Scientist: The target is a phosphopantetheine-binding protein from Streptomyces: MPRALDTASLEQAVAEIWCDILDLPVTKPSEDFMASGGDSIQLLRLISRVKSEFGTELSLVEFLKEPTVESVVAAIAAQS

The starting binder is an antibody Fv: VH: EVQLVESGGGLVQPGGSLRLSCAASGYTFSSNRVHWVRQAPGKGLEWVGYNDLGLGRSNYNEKFKGRFTISSDKSKNTAYLQMNSLRAEDTAVYYCSRRDSDTGKRYWGQGTLVTVSS VL: DIQMTQSPSSLSASVGDRVTITCRASQAISYNLAWYQQKPGKAPKLLIYSASKLLTGVPSRFSGSGSGTDFTLTISSLQPEDFATYYCQERGEYGWTFGQGTKVEIK

Predicted structure:
Amino acid sequence: MPRALDTASLEQAVAEIWCDILDLPVTKPSEDFMASGGDSIQLLRLISRVKSEFGTELSLVEFLKEPTVESVVAAIAAQS
Amino acid sequence: EVQLVESGGGLVQPGGSLRLSCAASGYTFSSNRVHWVRQAPGKGLEWVGYNDLGLGRSNYNEKFKGRFTISSDKSKNTAYLQMNSLRAEDTAVYYCSRRDSDTGKRYWGQGTLVTVSS
Amino acid sequence: DIQMTQSPSSLSASVGDRVTITCRASQAISYNLAWYQQKPGKAPKLLIYSASKLLTGVPSRFSGSGSGTDFTLTISSLQPEDFATYYCQERGEYGWTFGQGTKVEIK
Repeated sequence: MPRALDTASLEQAVAEIWCDILDLPVTKPSEDFMASGGDSIQLLRLISRVKSEFGTELSLVEFLKEPTVESVVAAIAAQS
Repeated sequence: EVQLVESGGGLVQPGGSLRLSCAASGYTFSSNRVHWVRQAPGKGLEWVGYNDLGLGRSNYNEKFKGRFTISSDKSKNTAYLQMNSLRAEDTAVYYCSRRDSDTGKRYWGQGTLVTVSS
Repeated sequence: DIQMTQSPSSLSASVGDRVTITCRASQAISYNLAWYQQKPGKAPKLLIYSASKLLTGVPSRFSGSGSGTDFTLTISSLQPEDFATYYCQERGEYGWTFGQGTKVEIK
């Protein structure tokens, strides 16, 4: 799975997945998943989508410490 | 498997009020947001706003702020659109819409017609 | 406020034709653009999201492209079931904005 996106493009791609799952019109990279209406079912979908789209294993425990788009982007970058 | 049913449409006089309902059925409904979109006869689509069933929070197209209120009852898995001070230009089919985050599919009800006429 | 302008407002085409519809935003937007199909008396149907991502189950003859202010929906070989009205939609900070629609009619 090729990953050649810069940070801004990766943020946009993650934000799109995020907004799709939560059915948001828009999100900021620092917004909290649960404060944006996310629940445990949607969190499992986020984990699944991040793995299928980027090949990244998003750790639930680590994600919940700072559950933001920025954290997902950082996880993808760290595992690429 | 997911079904959305709008109800509460009908004929109302200018200045009147009407409450629409959007009820969802099905076992899995991953998105908590219920969007309202309207379409005047022969016209395009216009976003009204949404309610988040989990948080109870609403957001509106500024055009409707003050006249329309979007709310929900989480225990009934139902969103509401309260329309006040109705005008002839509010005549439209009103749809509700939710997204299944498992499949990415967007579900719509069949719509409920609101006619504002003397 | 972002305005979304579609071109053309209507077009006539034959089965097998390549059809191109454009959507222009009044300000630069991200890839946060979607395309919908609507048939008379029916609710809209999502075809493409994030400008170019085809929803599962949508035929591959549909494609989307573009960025910034200019976006395109292409139907590579028009089929009888494709005669409909098409809407672009921007999902942005202030909510959803739809284009005015493009009606694709039988020639």

Where is the site?

Colleague: It spans helical residues, including Glu16, Asp20, Ile21, Arg45 and Arg49, and loop residues, including Asp23, Leu24, Pro25 and Gly37. Binder residues carry a VH or VL label and are numbered sequentially along each chain; unlabelled residues are the target's. Every structure here, and every verdict on binding, comes from computation rather than measurement. The starting Fv, our initial working design, has no reliably modelled position on the target.

Scientist: Does VL R91Q, in CDR-L3, make a tighter or a looser binder?

Colleague: Looser, by prediction. The change removes a positive charge, but neither version docks convincingly, so contacts can't explain the result. VL Arg91 stays.

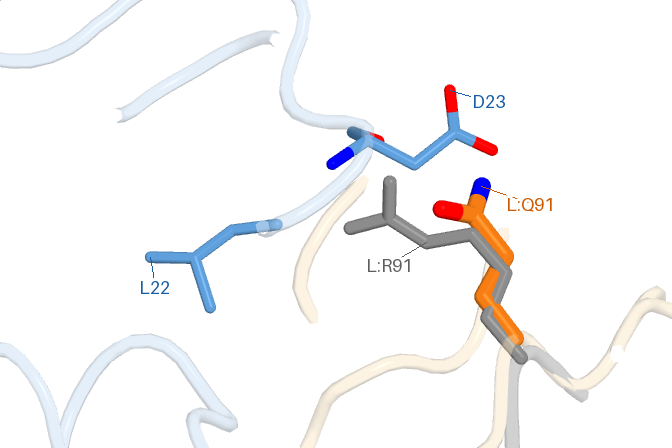
VL R91Q near Leu22 and Asp23, with the old binder laid onto the new pose; old side chains are gray, new ones orange and target residues blue. Here and below, any dashes link polar atoms that lie close in one sampled model; the description keeps to bonds found in a majority of the models.

Scientist: Would VH F29S, VH R99K and VL N32S together help or hurt?

Colleague: They're predicted to help greatly, and a credible pose appears. VH Lys99 in CDR-H3 forms a salt bridge with Asp20, hydrogen-bonds to its backbone and lies against Asp23. VH Ser29 only grazes Ile41, as VL Ser32 does Glu16. Lysine suits that acidic patch, but the three changes arrive together, so none can take the credit. All enter the working design.

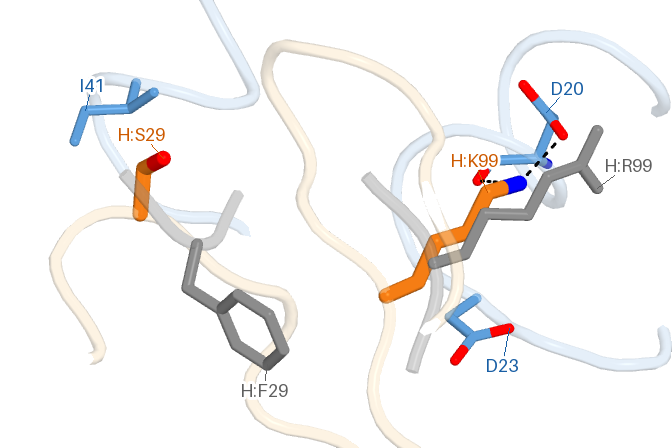
VH R99K and VH F29S with Asp20, Asp23 and Ile41.

Scientist: Is binding gained or reduced with VH L55K, in CDR-H2?

Colleague: Sharply reduced, in the prediction. VH Leu55 rests against Ser36, whereas with lysine the Fv has no dependable pose. A long, charged side chain may be hard to accommodate against that uncharged stretch. We keep leucine.

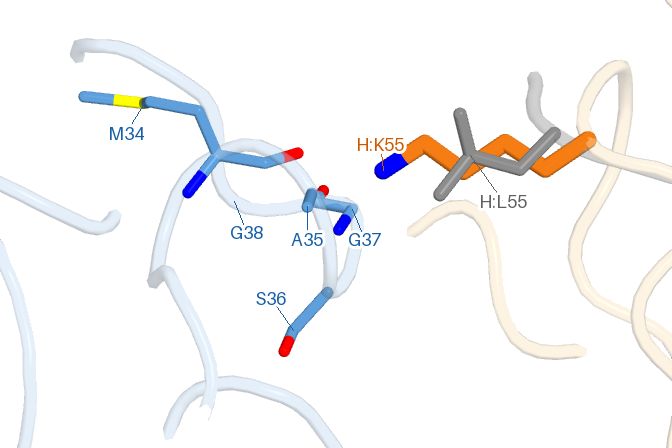
VH L55K near Met34 through Gly38, with the variant laid onto the earlier design's pose.

Scientist: Before I put VH R33L on the order sheet, does it hurt binding?

Colleague: No, it's expected to help. In CDR-H1, VH Arg33 hydrogen-bonds to the backbones of Leu22 and Ser36 and sits against Asp23 and Leu24. Leucine gives up those bonds but keeps the packing, and VH His35 gains a hydrogen bond to Asp23. A compact nonpolar side chain may let this loop settle better. It joins the working design.

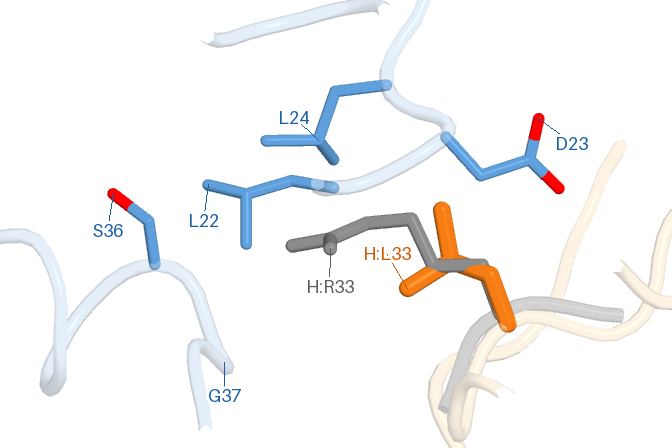
VH R33L with Leu22, Asp23, Leu24, Ser36 and Gly37.

Scientist: Is binding preserved, improved or reduced following VH G104F, in CDR-H3?

Colleague: Improved, as modelled. Glycine merely brushes Arg45, while phenylalanine nestles against Asp20, Ile21 and Arg49, plausibly filling vacant space. VH Asp102 gains a salt bridge with Arg45 and VH Ser31 a hydrogen bond to the Leu22 backbone, though VL Ser50 loses its bond to Glu16. We carry the phenylalanine forward.

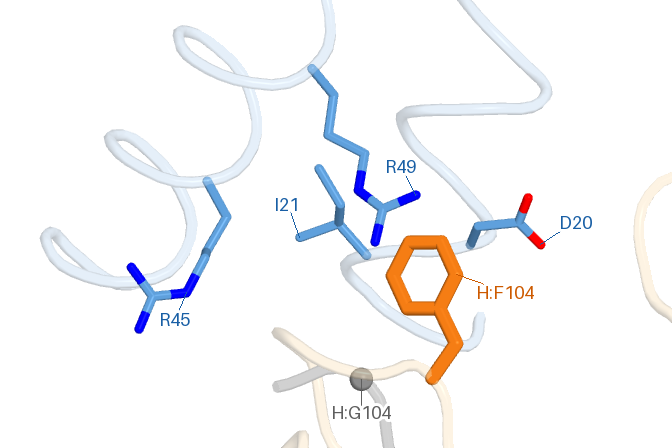
VH G104F with Asp20, Ile21, Arg45 and Arg49.

Scientist: VH L33D, VH R106T and VL Y49N as a set: keep or toss?

Colleague: Toss; predicted binding is far worse. The pose shifts, and VH Asp33 sits near the like-charged Asp39 instead of against Asp23 and Leu24. The VH Arg106 salt bridge to Asp23 disappears, as does the hydrogen bond from framework VL Tyr49 to Arg49. Neither replacement makes a lasting contact. Any of these could contribute.

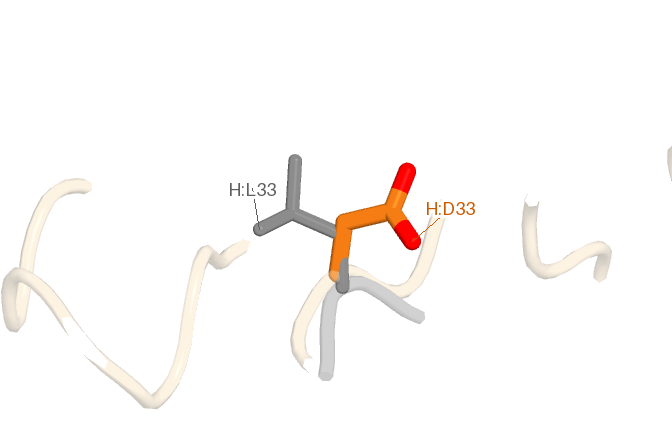
VH L33D, with the old binder laid onto the new pose and no target residue close enough to draw.

Scientist: Against the working design, is VL S32T tighter or looser?

Colleague: Neither; predicted affinity is about the same. This CDR-L1 serine just reaches Glu16, and threonine, with its extra methyl group, makes fuller contact. That apparently adds little, so serine stays.

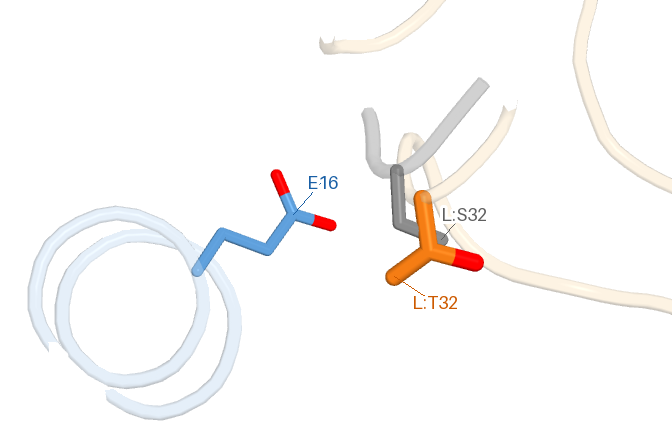
VL S32T with Glu16.

Scientist: Would VH N32K, in CDR-H1, help or hurt?

Colleague: Neither, really, in the model. Asparagine skims Gly37, while lysine forms a salt bridge with Asp39. Surface ion pairs compete with water, which may explain the lack of gain. We retain asparagine.

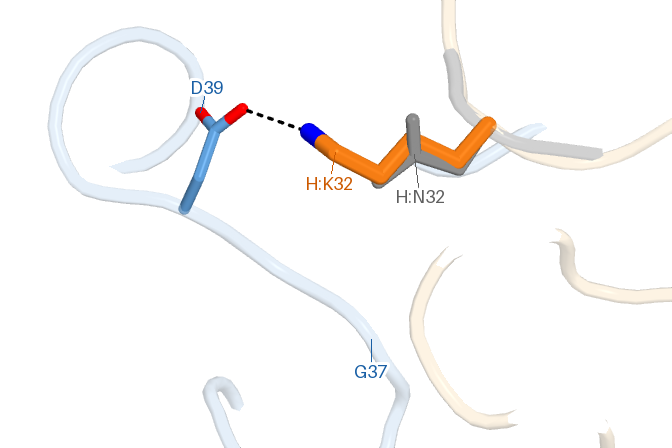
VH N32K with Gly37 and Asp39.

Scientist: Is binding gained or reduced with VL Y31H, in CDR-L1?

Colleague: It's predicted to be essentially unchanged. Either ring makes only glancing contact with Glu16, so little seems to depend on the choice. Tyrosine remains.

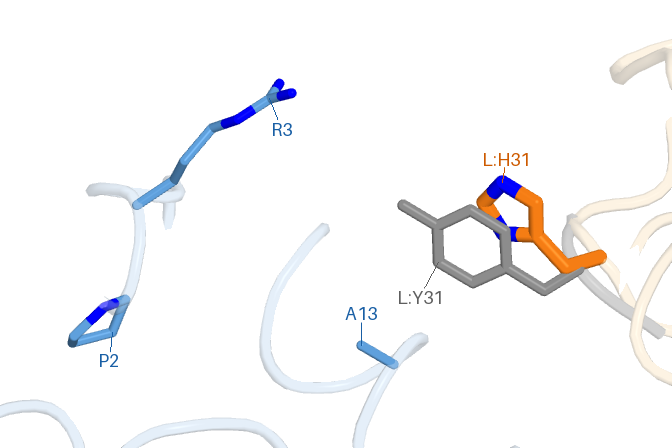
VL Y31H with Pro2, Arg3 and Ala13.

Scientist: If I order VH S31N, in CDR-H1, does binding suffer?

Colleague: No, it's computed to be roughly neutral. Serine hydrogen-bonds to the Leu22 backbone, and asparagine to the Ile21 backbone, so one small polar group seems to substitute for another. New contacts elsewhere, including VH Tyr50 against Leu24, bring no net advantage. We stay with serine.

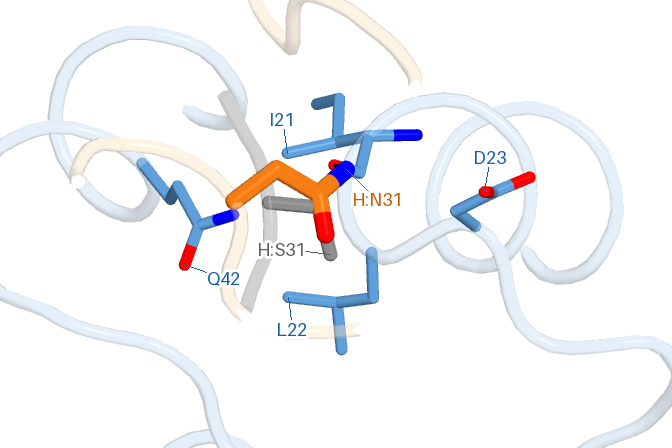
VH S31N with Ile21, Leu22, Asp23 and Gln42.

Scientist: Does VH S101G, in CDR-H3, preserve, improve or reduce binding?

Colleague: It reduces predicted binding. Serine fits against Ile21 and Gln42, whereas glycine only just meets Arg45. VH Phe104 also leaves Ile21, VH Asp102 loses its backbone hydrogen bond to Arg49, and VL Lys53 comes near that like-charged arginine. Glycine may loosen the loop that positions several contacts. Serine stays.

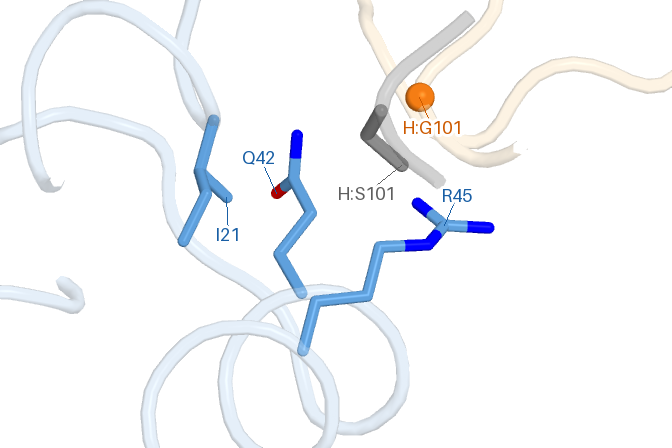
VH S101G with Ile21, Gln42 and Arg45.

Scientist: VL R91Y: keep or toss?

Colleague: Toss; the model has binding falling steeply. In the working design, VL Arg91 forms salt bridges with Glu16 and Asp20, hydrogen-bonds to the Glu16 backbone and lies along Cys19, Asp20 and Pro25. With tyrosine, no reliable pose remains. Like the earlier glutamine, it is neutral, which suggests that arginine's charge and reach matter here.

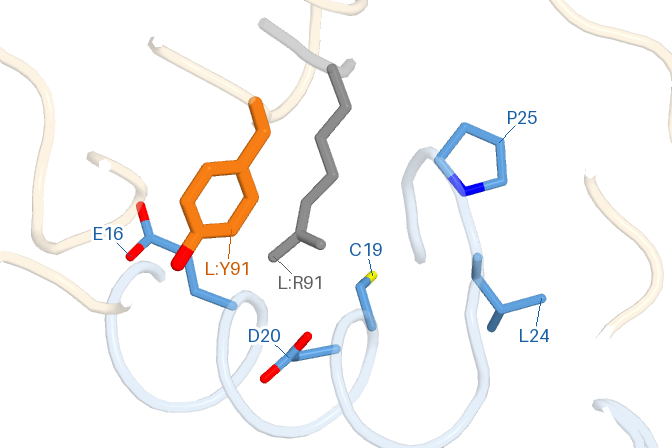
VL R91Y with Glu16, Cys19, Asp20, Leu24 and Pro25.

Scientist: Is the design with VL G95N, in CDR-L3, tighter or looser?

Colleague: Much looser, by prediction, so glycine stays. Both residues hardly reach Pro25. Elsewhere, VH His35 loses Pro25, VH Leu55 loses Gly37 and VH Ser31 loses its bond to Leu22, while VH Trp47, VH Tyr50 and VH Phe104 gain packing. Those exchanges don't clearly explain such a drop; perhaps the loop needs glycine's backbone freedom.

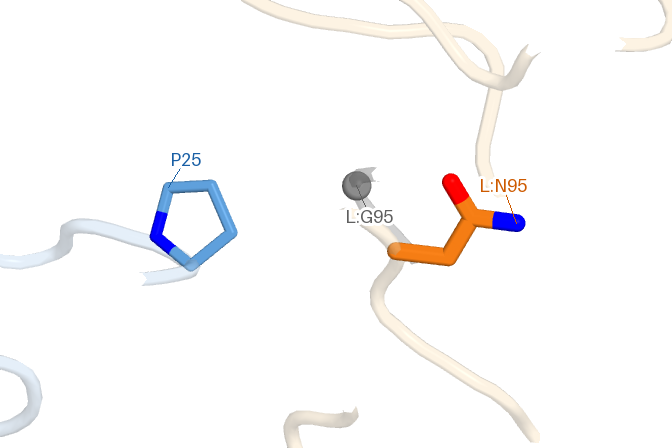
VL G95N with Pro25.

Scientist: Would VH Y50N, in CDR-H2, help or hurt?

Colleague: It's expected to hurt badly. Tyrosine lies against Pro25, while asparagine holds no contact. VH His35 also loses its packing on Pro25 and its bond to the Asp23 backbone. Gains elsewhere, including a salt bridge from VL Arg91 to Asp23, don't compensate. Aromatic faces pair well with proline rings, a likely reason tyrosine does better. We keep it.

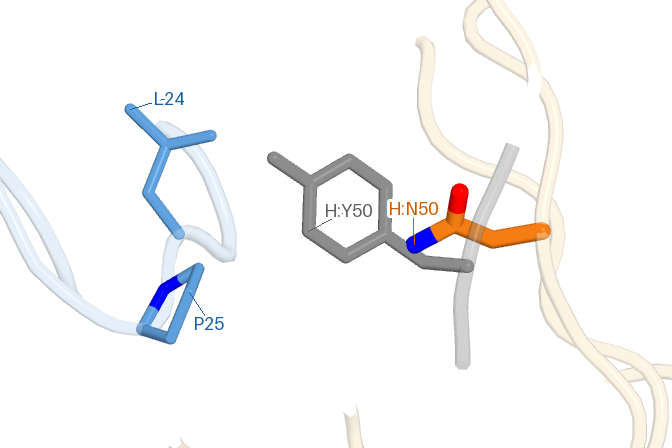
VH Y50N with Leu24 and Pro25.

Scientist: Is binding gained or reduced with VH R57N, in CDR-H2?

Colleague: Neither; the prediction hardly moves. Arginine's hydrogen bond to the Ser36 backbone goes, and asparagine offers no replacement. At Glu16, VL Tyr31 gains packing while VL Ser30 loses a hydrogen bond. The arginine's bond seems dispensable, but the working design stands.

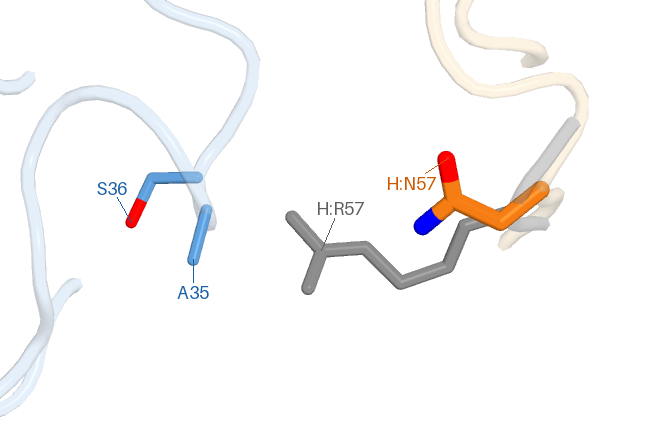
VH R57N with Ala35 and Ser36.

Scientist: Before I order VH S31V, VH D102G and VL W96Y together, do they hurt binding?

Colleague: Yes, predicted binding suffers heavily. VH Val31 loses serine's bond to Leu22 and only grazes Gln42. VH Gly102 gives up aspartate's salt bridge and packing with Arg45, and its backbone bond moves from Arg49 to Arg45. VL Tyr96 keeps tryptophan's contact with Pro25 and adds hydrogen bonds to Asp23. The lost polar contacts may outweigh those gains, but the blame can't be apportioned. None is adopted.

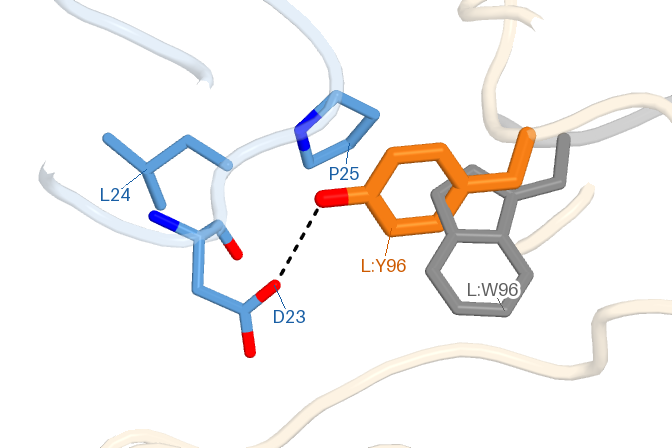
VL W96Y with Asp23, Leu24 and Pro25.

Scientist: Is binding preserved, improved or reduced following VH S31P?

Colleague: Reduced, as computed, so serine remains. Proline drops the hydrogen bond to Leu22 and makes no stable contact. VH Leu33 also leaves Asp23 and VH Lys99 loses its Asp20 salt bridge, though new hydrogen bonds form to Asp39 and Arg45. Since asparagine is tolerated, this position may prefer a hydrogen-bond donor, or proline may distort the loop.

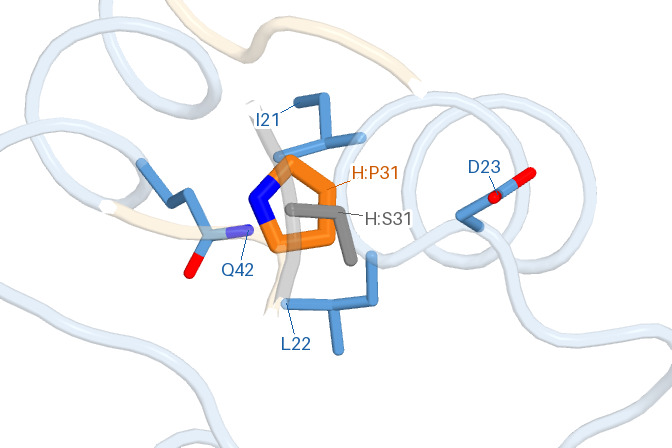
VH S31P with Ile21, Leu22, Asp23 and Gln42.

Scientist: Which design comes out best overall?

Colleague: The one carrying VH F29S, R33L, R99K and G104F with VL N32S. It has a well-defined modelled interface and far better predicted binding than the start: VH: EVQLVESGGGLVQPGGSLRLSCAASGYTSSSNLVHWVRQAPGKGLEWVGYNDLGLGRSNYNEKFKGRFTISSDKSKNTAYLQMNSLRAEDTAVYYCSRKDSDTFKRYWGQGTLVTVSS VL: DIQMTQSPSSLSASVGDRVTITCRASQAISYSLAWYQQKPGKAPKLLIYSASKLLTGVPSRFSGSGSGTDFTLTISSLQPEDFATYYCQERGEYGWTFGQGTKVEIK

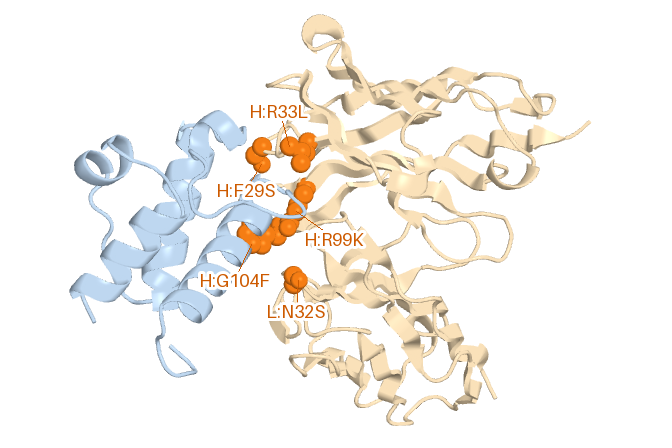
The final complex, with the target pale blue, the binder pale orange and side chains that differ from the start as orange spheres.

Scientist: So what does this target want from a binder?

Colleague: The predictions favor positive side chains facing Glu16, Asp20 and Asp23. VL Arg91 has the clearest support; VH Lys99 and VH Arg106 fit the pattern but change only alongside other residues. The same caveat applies to VH Asp102, the acidic partner for Arg45.

They also favor close packing: aromatic VH Tyr50 at Pro25, alongside VH His35 and VL Trp96; VH Phe104 against Ile21 and Arg49; VH Leu33 against Asp23 and Leu24; and VH Leu55 near Ser36 and Gly37. Small residues matter too, with serine preferred at VH 101, glycine at VL 95, and serine or asparagine at VH 31.

They argue against neutralizing VL Arg91, replacing VH Tyr50 with a small polar residue, or putting lysine at VH 55 or proline at VH 31, and less certainly against aspartate at VH 33. VH 32, VH 57, VL 31 and VL 32 tolerate the single changes tried, but extra contacts there bring no predicted gain.